Designing a minibinder for a Polynucleobacter DNA-binding protein

This site on a Polynucleobacter DNA-binding protein poses a mixed chemical problem. Its strands display tyrosines, methionines and leucines, with histidines and arginines nearby, so a binder has to cover greasy surface while accommodating polar and charged groups.

Target sequence: MSQEKQEHRLPSPISNPENTVFLEAAQNNQLVLKHCNACKEVHYYPRTICPHCGSDDTTWVNSDGVGEIYSYTVMRRGVEVPFAMAYVRLTEGISLLTHLTNCDFDSIRVGQKVKVIFQETQDGQKTHLFEPL

Starting binder, 68 residues: GKYFDFLRSIGFSEKEARRILRLKKKYKNYPPAEAMMYAIYDFFEENGLSPERFAKVMKAFEKFVNSQ

Predicted structure:
């Protein structure tokens, strides 16, 4: 038996024309963000057209995947397995919603430093999660 | 239903609530509360909604789930 205990079953991301690069980067354990060359803003979730200024002059940039917890929720009831989700503010100045892992749920706190890791979902596509630094 | 009424009670419009419930259908292989959380998550990602509003919604949702 390859696993003794079922882990939290992460939802698999759905591919679309705008997120192909993001998903390919995830398979290589890299977080990428979209940068608009016209207004100089980074955004998440990745889009073909900059949501801030409407320019199509955008590029992908690597993220160090380092940030801090802005808010979090631990779900214990009504779920298959208890899990934690967080809104993480990256050092690049934008925030994203993610699962937290490799952490004691009772020790999570706002302002806690975290870094990105990647795990496979059921369809083999990796997705980002965050763990304590 | 109870999820629609919940969403309206915390400030989602009828159109927004219906969209979230449509998104929830993608997660029918999860328990209903978990599916709802993922639907709310997807809605915020597709609409670029603020971190402050998300934090309030998630707190309210946790309270709602615990009252069931």
């Amino acid at each position: 038996m390859s696993q003794e205990k079922q882990e939290h079953r992460l939802p698999s991301p759905i591919s679309n024309p705008e997120n192909t690069v993001f998903l390919e980067a995830a398979q290589n354990n890299q977080l990428v963000l979209k940068h608009c060359n016209a207004c100089k803003e980074v955004h998440y979730y990745p889009r073909t057209i900059c949501p801030h200024c409407g320019s199509d002059d955008t590029t992908w940039v690597n993220s160090d995947g380092v940030g801090e917890i802005y808010s979090y929720t631990v779900m214990r009831r009504g779920v298959e397995v208890p899990f934690a989700m967080a809104y993480v503010r990256l050092t690049e100045g934008i925030s994203l919603l993610t699962h937290l892992t490799n952490c004691d749920f009772d020790s999570i706190r706002v302002g806690q430093k975290v870094k990105v890791i990647f795990q496979e979902t059921q369809d083999g596509q990796k997705t980002h999660l965050f763990e304590p630094l | 239903g109870k999820y629609f009424d919940f969403l309206r009670s915390i400030g989602f419009s009828e159109k927004e609530a219906r969209r979230i419930l449509r998104l929830k259908k993608k997660y029918k292989n999860y328990p209903p509360a978990e599916a709802m959380m993922y639907a709310i998550y997807d809605f915020f990602e597709e609409n670029g909604l603020s971190p402050e509003r998300f934090a309030k919604v998630m707190k309210a949702f946790e309270k709602f789930v615990n009252s069931q």

Every structure and effect reported here comes from computer prediction, not from measurement. Each candidate is made from the running best and compared with it. Residues belong to the binder unless marked as the target's.

1. What does P31→L do to a loop proline that rests against target V79 and E80? Prediction: binding is about unchanged, and the starting design remains the running best. Leucine touches the same two residues, so its extra reach seems to add little.

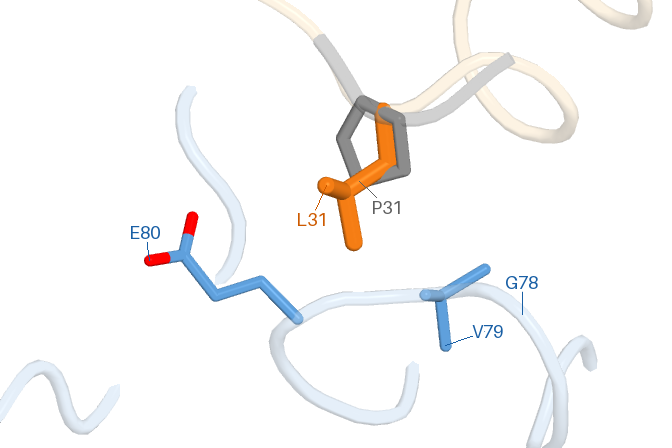
P31→L beside target G78, V79 and E80, with the old side chain gray, the new one orange and target residues blue. Each close-up shows one of several predicted models, with close polar atoms joined by dashes; only those that persist from model to model count as bonds in the text.

2. F54, in helix 4, leans on target L97. What follows from F54→V? Prediction: the modelled interaction gets stronger, and this becomes the running best. Valine touches both target Y87 and L97, and F44 now reaches target L97 too. A smaller side chain may let the helix sit closer.

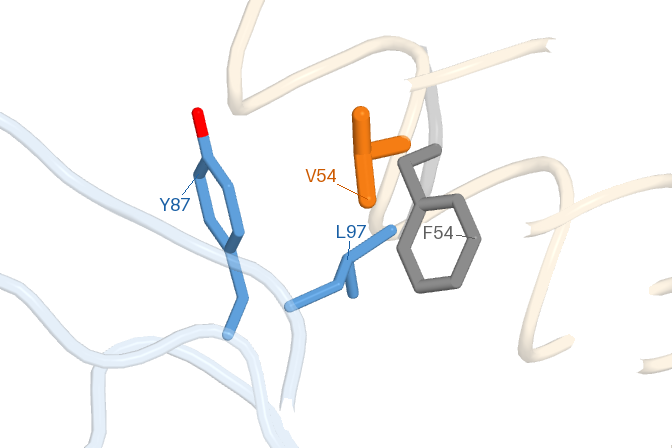
F54→V with target Y87 and L97.

3. How do P31→L and P51→E fare together, when P31 meets target V79 and E80, and P51 in helix 4 meets target Y70 and Y87? Prediction: the candidate is expected to be a stronger binder, and both substitutions carry forward. E51 keeps the tyrosine contacts, forms a salt bridge with target R89 and hydrogen-bonds to target S95. These bonds are a plausible cause, since L31 was neutral earlier, but E51 is not tested alone.

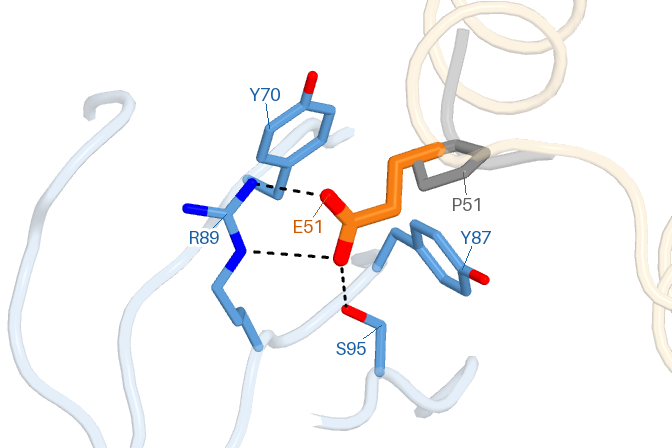
P51→E with target Y70, Y87, R89 and S95.

4. E52 grazes target Y70, while M58 lies against target S71, Y72 and A86 and bonds through its backbone to target T73. What comes of E52→D with M58→K? Prediction: the pair is predicted to destabilize the complex greatly. D52 makes no lasting contact, and K58 hydrogen-bonds to target S71. Partly burying a charge in methionine's place may be costly, though either substitution could contribute.

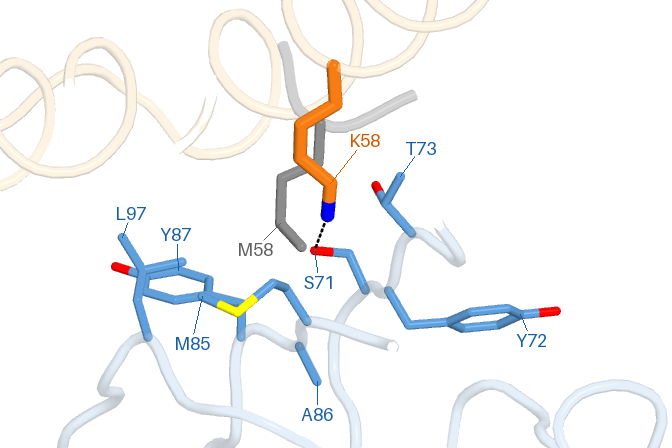
M58→K with target S71, Y72, T73 and A86.

5. What about E51→S with V54→F, where E51 bonds to target R89 and S95, and V54 touches target Y87? Prediction: the candidate binds much worse in the model. S51 hydrogen-bonds to target Y87 but gives up the salt bridge, and F54 turns to target L97. Lost charge pairing, added bulk or both could be responsible.

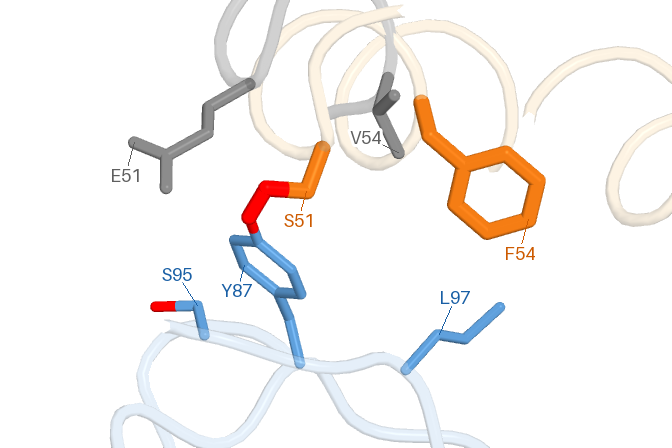
E51→S and V54→F with target Y87, S95 and L97, the old binder laid onto the new pose.

6. E51 pairs with target R89, E62 touches target T73, and V65 meets target M75 and R77. How does helix 4 respond to E51→F, E62→L and V65→A? Prediction: the modelled interaction gets far weaker. L62 adds contact with target M75, but F51 cannot form the salt bridge and A65 falls out of contact. The three effects cannot be separated here.

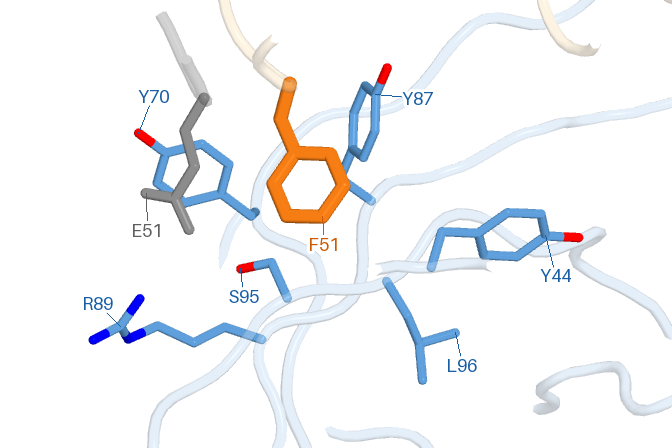
E51→F with target Y70, Y87, R89 and S95.

7. F61 sits against target M75. What is the effect of F61→H? Prediction: binding holds about level, and the running best stays. Histidine keeps that contact, suggesting that a smaller, more polar ring serves about as well.

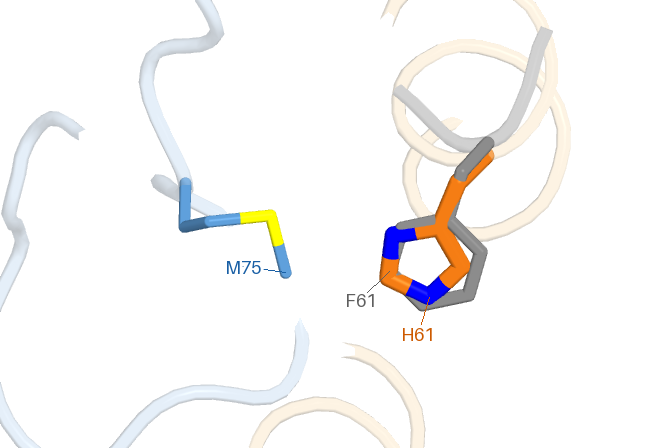
F61→H beside target M75.

8. M37, in helix 3, nestles among target M75, F83 and M85. What does M37→Y bring? Prediction: it is predicted to bind worse. Tyrosine keeps both methionines but loses target F83, and neighbouring Y38 and F61 each lose a methionine contact. A rigid ring probably fits this patch less well than a flexible chain.

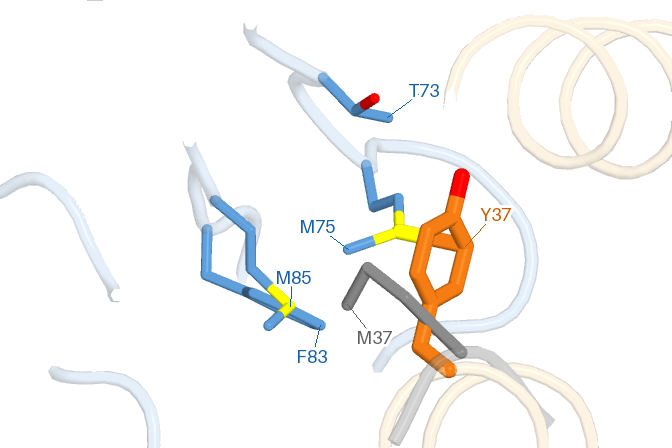
M37→Y with target M75, F83 and M85.

9. Y30 lies along target H8 and R9 and hydrogen-bonds to the latter's backbone, while L31 touches target V79 and E80. What happens with Y30→Q and L31→S? Prediction: a much weaker binder is expected. Q30 only brushes target R9, and S31 only brushes target V79. The smaller polar pair probably leaves this loop too little surface to hold on with.

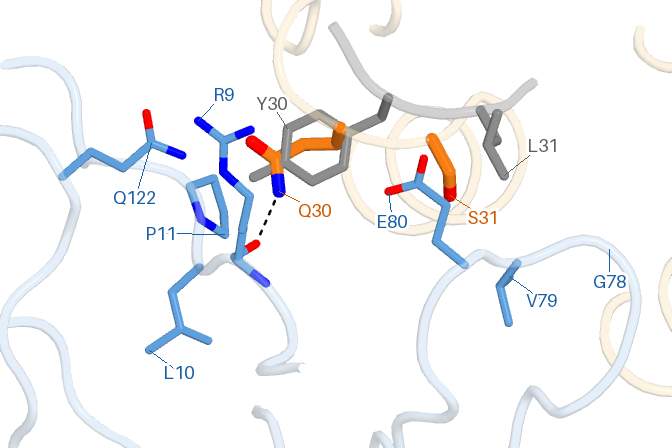
Y30→Q and L31→S with target R9, V79 and E80.

10. How do Y41→I and A55→N fare, given that Y41 covers target M85 and L97, and A55 touches target Y70? Prediction: together they destabilize the modelled complex. I41 retains only target L97, and N55 trades its tyrosine contact for a hydrogen bond to target S71. Reduced nonpolar contact at either position may explain the decline.

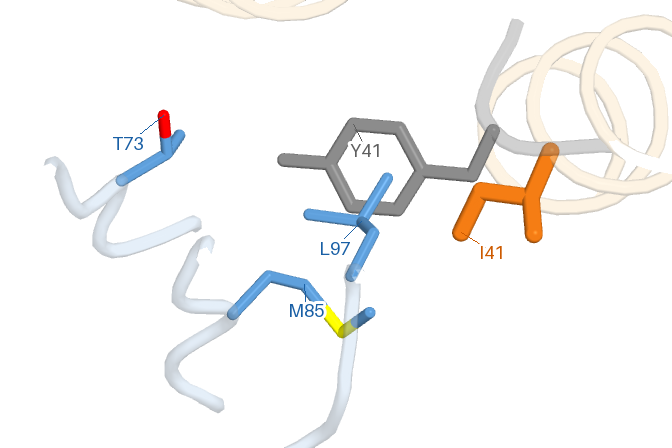
Y41→I with target M85 and L97.

11. Y38 hydrogen-bonds to target H8 and H99 and also touches target P11 and M85. What does Y38→V do? Prediction: binding is roughly the same, and the substitution is not kept. Valine just skims target M85 and L97, but the binder shifts, bringing L31 to target H8 and F83, and A33 to target M75. These contacts may offset the lost bonds.

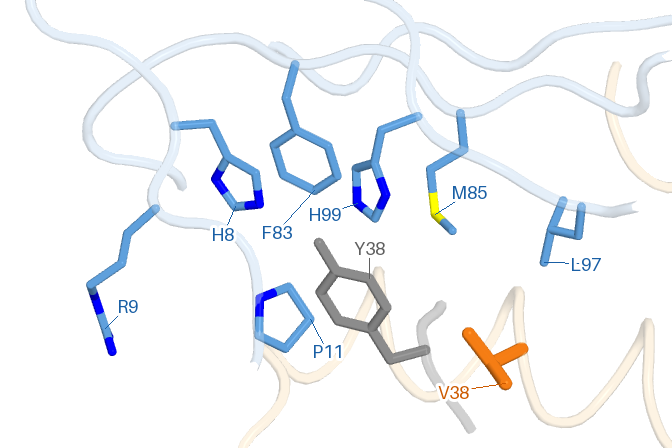
Y38→V with target H8, P11, M85, L97 and H99.

12. Y30 holds target R9, Y38 bonds to target H8 and H99, and E62 touches target T73. What results from Y30→Q, Y38→N and E62→K? Prediction: the candidate is expected to bind far worse. The model finds no reliable placement for it, so contacts cannot explain the result. Q30 also appears in candidate 9, but never alone.

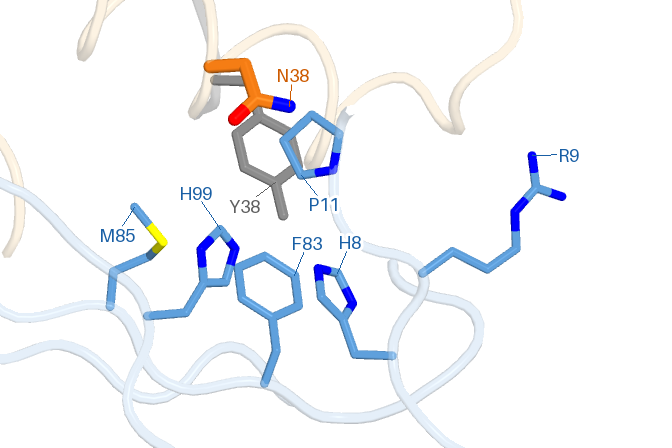
Y38→N with target H8, P11, M85 and H99.

13. What does E62→L do by itself, where the glutamate rests on target T73? Prediction: the modelled interaction weakens. Leucine still touches that threonine, but M58 loses its backbone hydrogen bond to it, and A55 leaves target Y70. The substitution may unsettle helix 4, and could account for part of candidate 6's loss.

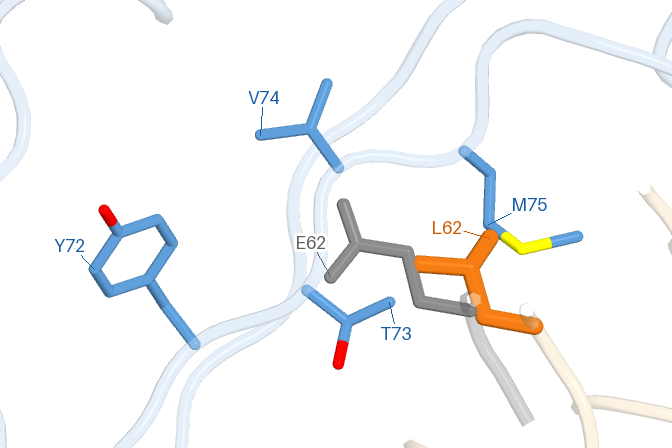
E62→L with target Y72, T73, V74 and M75.

14. K26 grazes target I14, A33 touches target G78, and E45 contacts target Y45 and hydrogen-bonds to target Y44 and R47. What follows from K26→P, A33→V and E45→Y? Prediction: there is little net change in binding, so the running best stands. The binder shifts, with V33 meeting target F83, Y45 meeting the target's own Y45, and Y27 and Y30 reaching target I14. Gains seem to balance the lost hydrogen bonds.

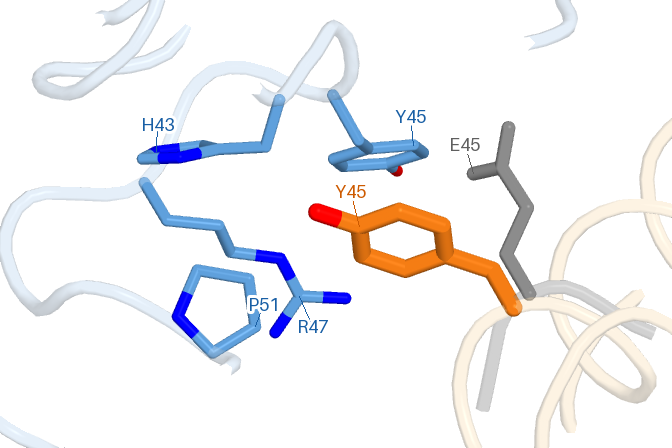
E45→Y with target Y45 and R47, the old binder laid onto the new pose.

15. V54 rests against target Y87. What does V54→F do alone? Prediction: it is predicted to destabilize the complex severely. The ring contacts target L97 instead, and A55 loses target Y70. This agrees with candidate 2 and could suffice to explain candidate 5: phenylalanine appears too bulky for helix 4 to seat well.

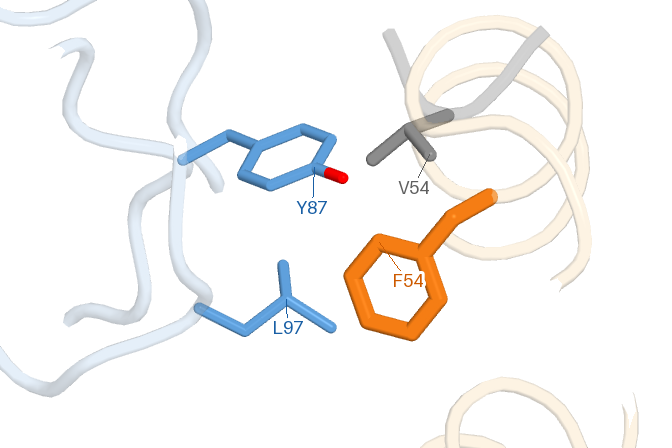
V54→F with target Y87 and L97.

16. Y30 contacts target H8 and R9, while N66 and the backbone of Q68 engage target R77. What comes of Y30→E, N66→D and Q68→Y? Prediction: the modelled interaction becomes much weaker. E30 and Y68 find no stable partner, and D66 hardly reaches target R77. Neither acid forms a salt bridge despite the nearby arginines, though no single substitution can be blamed.

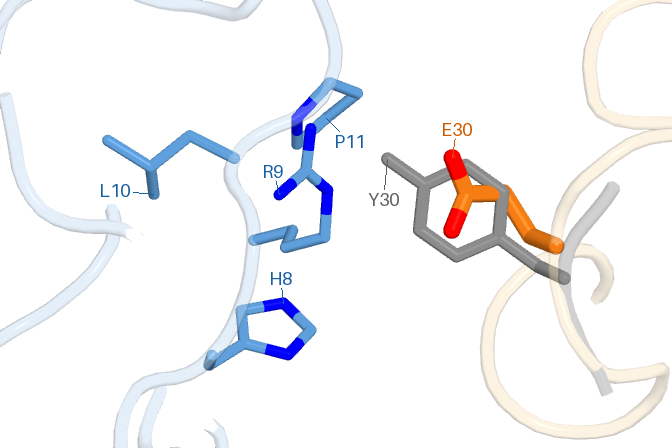
Y30→E with target H8, R9, L10 and P11.

17. How do A55→V and V65→D fare, when A55 touches target Y70, and V65 touches target M75 and R77? Prediction: a weaker binder is expected. V55 adds target S71, and D65 keeps both contacts while hydrogen-bonding to the backbone of target R77, which N66 no longer touches. Charge beside a methionine or crowding at position 55 may outweigh these gains.

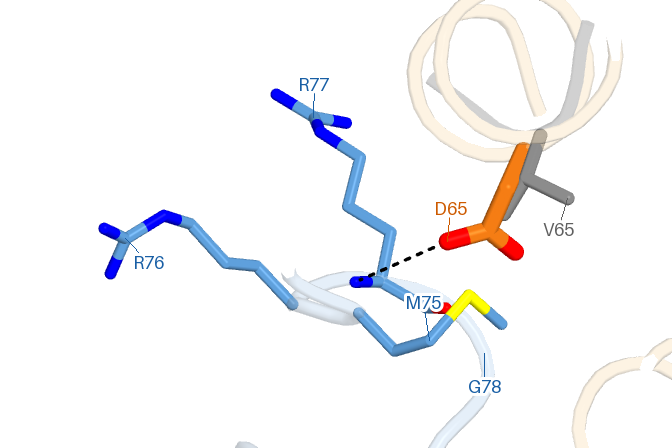
V65→D with target M75, R76 and R77.

18. I10, in helix 1, has no lasting target contact, Y38 bonds to target H8 and H99, and E45 engages target Y44, Y45 and R47. What happens with I10→V, Y38→M and E45→K? Prediction: the candidate is predicted to bind far better and becomes the running best. V10 stays off the interface, M38 lies against target L97, and K45 hydrogen-bonds to the backbone of target Y44. The binder shifts, bringing Y27 to target I14, N29 to target S12 and L31 to target H8. The new seating may underlie the gain, but no substitution is isolated, and the shifts in candidates 11 and 14 brought no benefit.

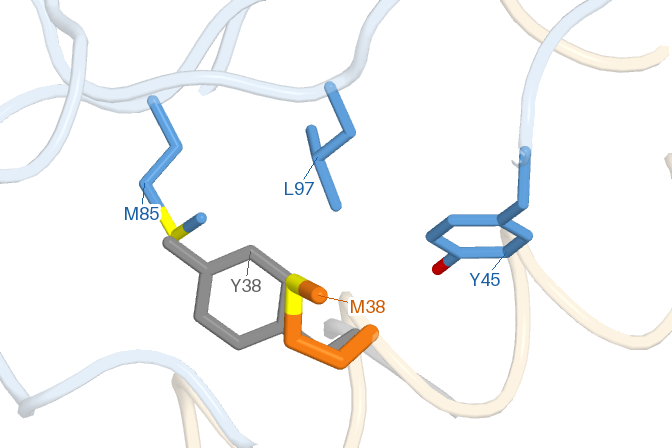
Y38→M with target Y45, M85 and L97, the old binder laid onto the new pose.

19. K26 skims target I14, M37 touches target T73 and M85, and M38 touches target L97. What do K26→W, M37→I and M38→V do? Prediction: the modelled interaction gets far weaker. I37 adds target M75 and L97, V38 keeps its contact, and W26 still only skims its partner. However, Y27, L31 and A33 lose target I14, F83 and M75, respectively. Stiffer, branched side chains may disturb the fit, though the tryptophan could also contribute.

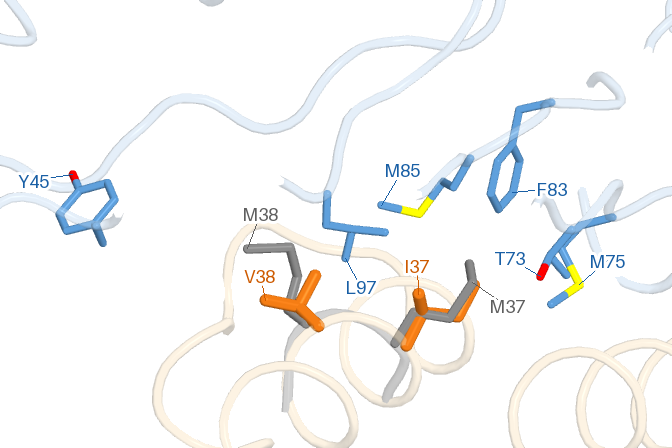
M37→I and M38→V with target T73, M75, M85 and L97.

The best design overall is candidate 18, carrying I10→V, P31→L, Y38→M, E45→K, P51→E and F54→V. It is predicted to bind far better than the starting design, and its interface is modelled with confidence.

Final sequence: GKYFDFLRSVGFSEKEARRILRLKKKYKNYLPAEAMMMAIYDFFKENGLSEERVAKVMKAFEKFVNSQ

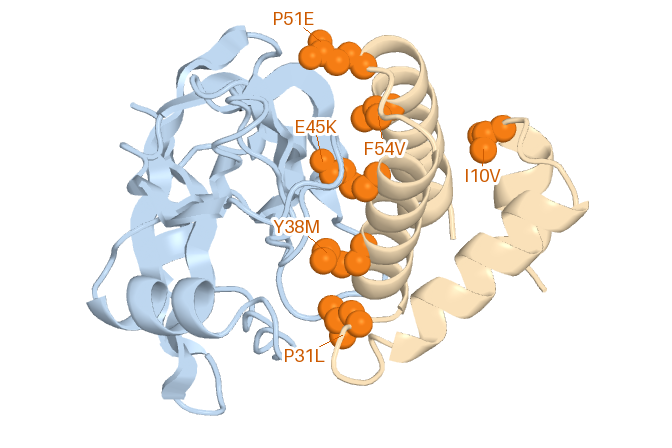
The whole final complex, with the target pale blue, the binder pale orange and side chains that differ from the start as orange spheres.

What does this target want from a binder? The predictions favor a nonpolar centre with polar bonds around it. In helix 3, flexible M37 and M38 cover target T73, M85 and L97, while aromatic Y41 spans target Y44, Y45, Y87, L96 and L97. Beside them, E34 hydrogen-bonds to target H8 and H99, and K45 to the backbone of target Y44. The preceding loop offers large side chains, with Y30 against target P11 and L31 against target H8 and F83.

In helix 4, the clearest predicted preference is for a small nonpolar residue at 54, against target Y70 and Y87. The favored design also has an acid at 51 for target R89, methionine at 58, glutamate at 62 and valine at 65, with N66 bonding to the target backbone. Position 61 tolerates histidine in the earlier pose.

Single substitutions argue against phenylalanine at 54, tyrosine at 37 and leucine at 62. With less certainty, because they come in combinations, the predictions also disfavor replacing Y30 with glutamine or glutamate, shrinking Y41, removing the acid at 51, and placing charge at 58 or 65.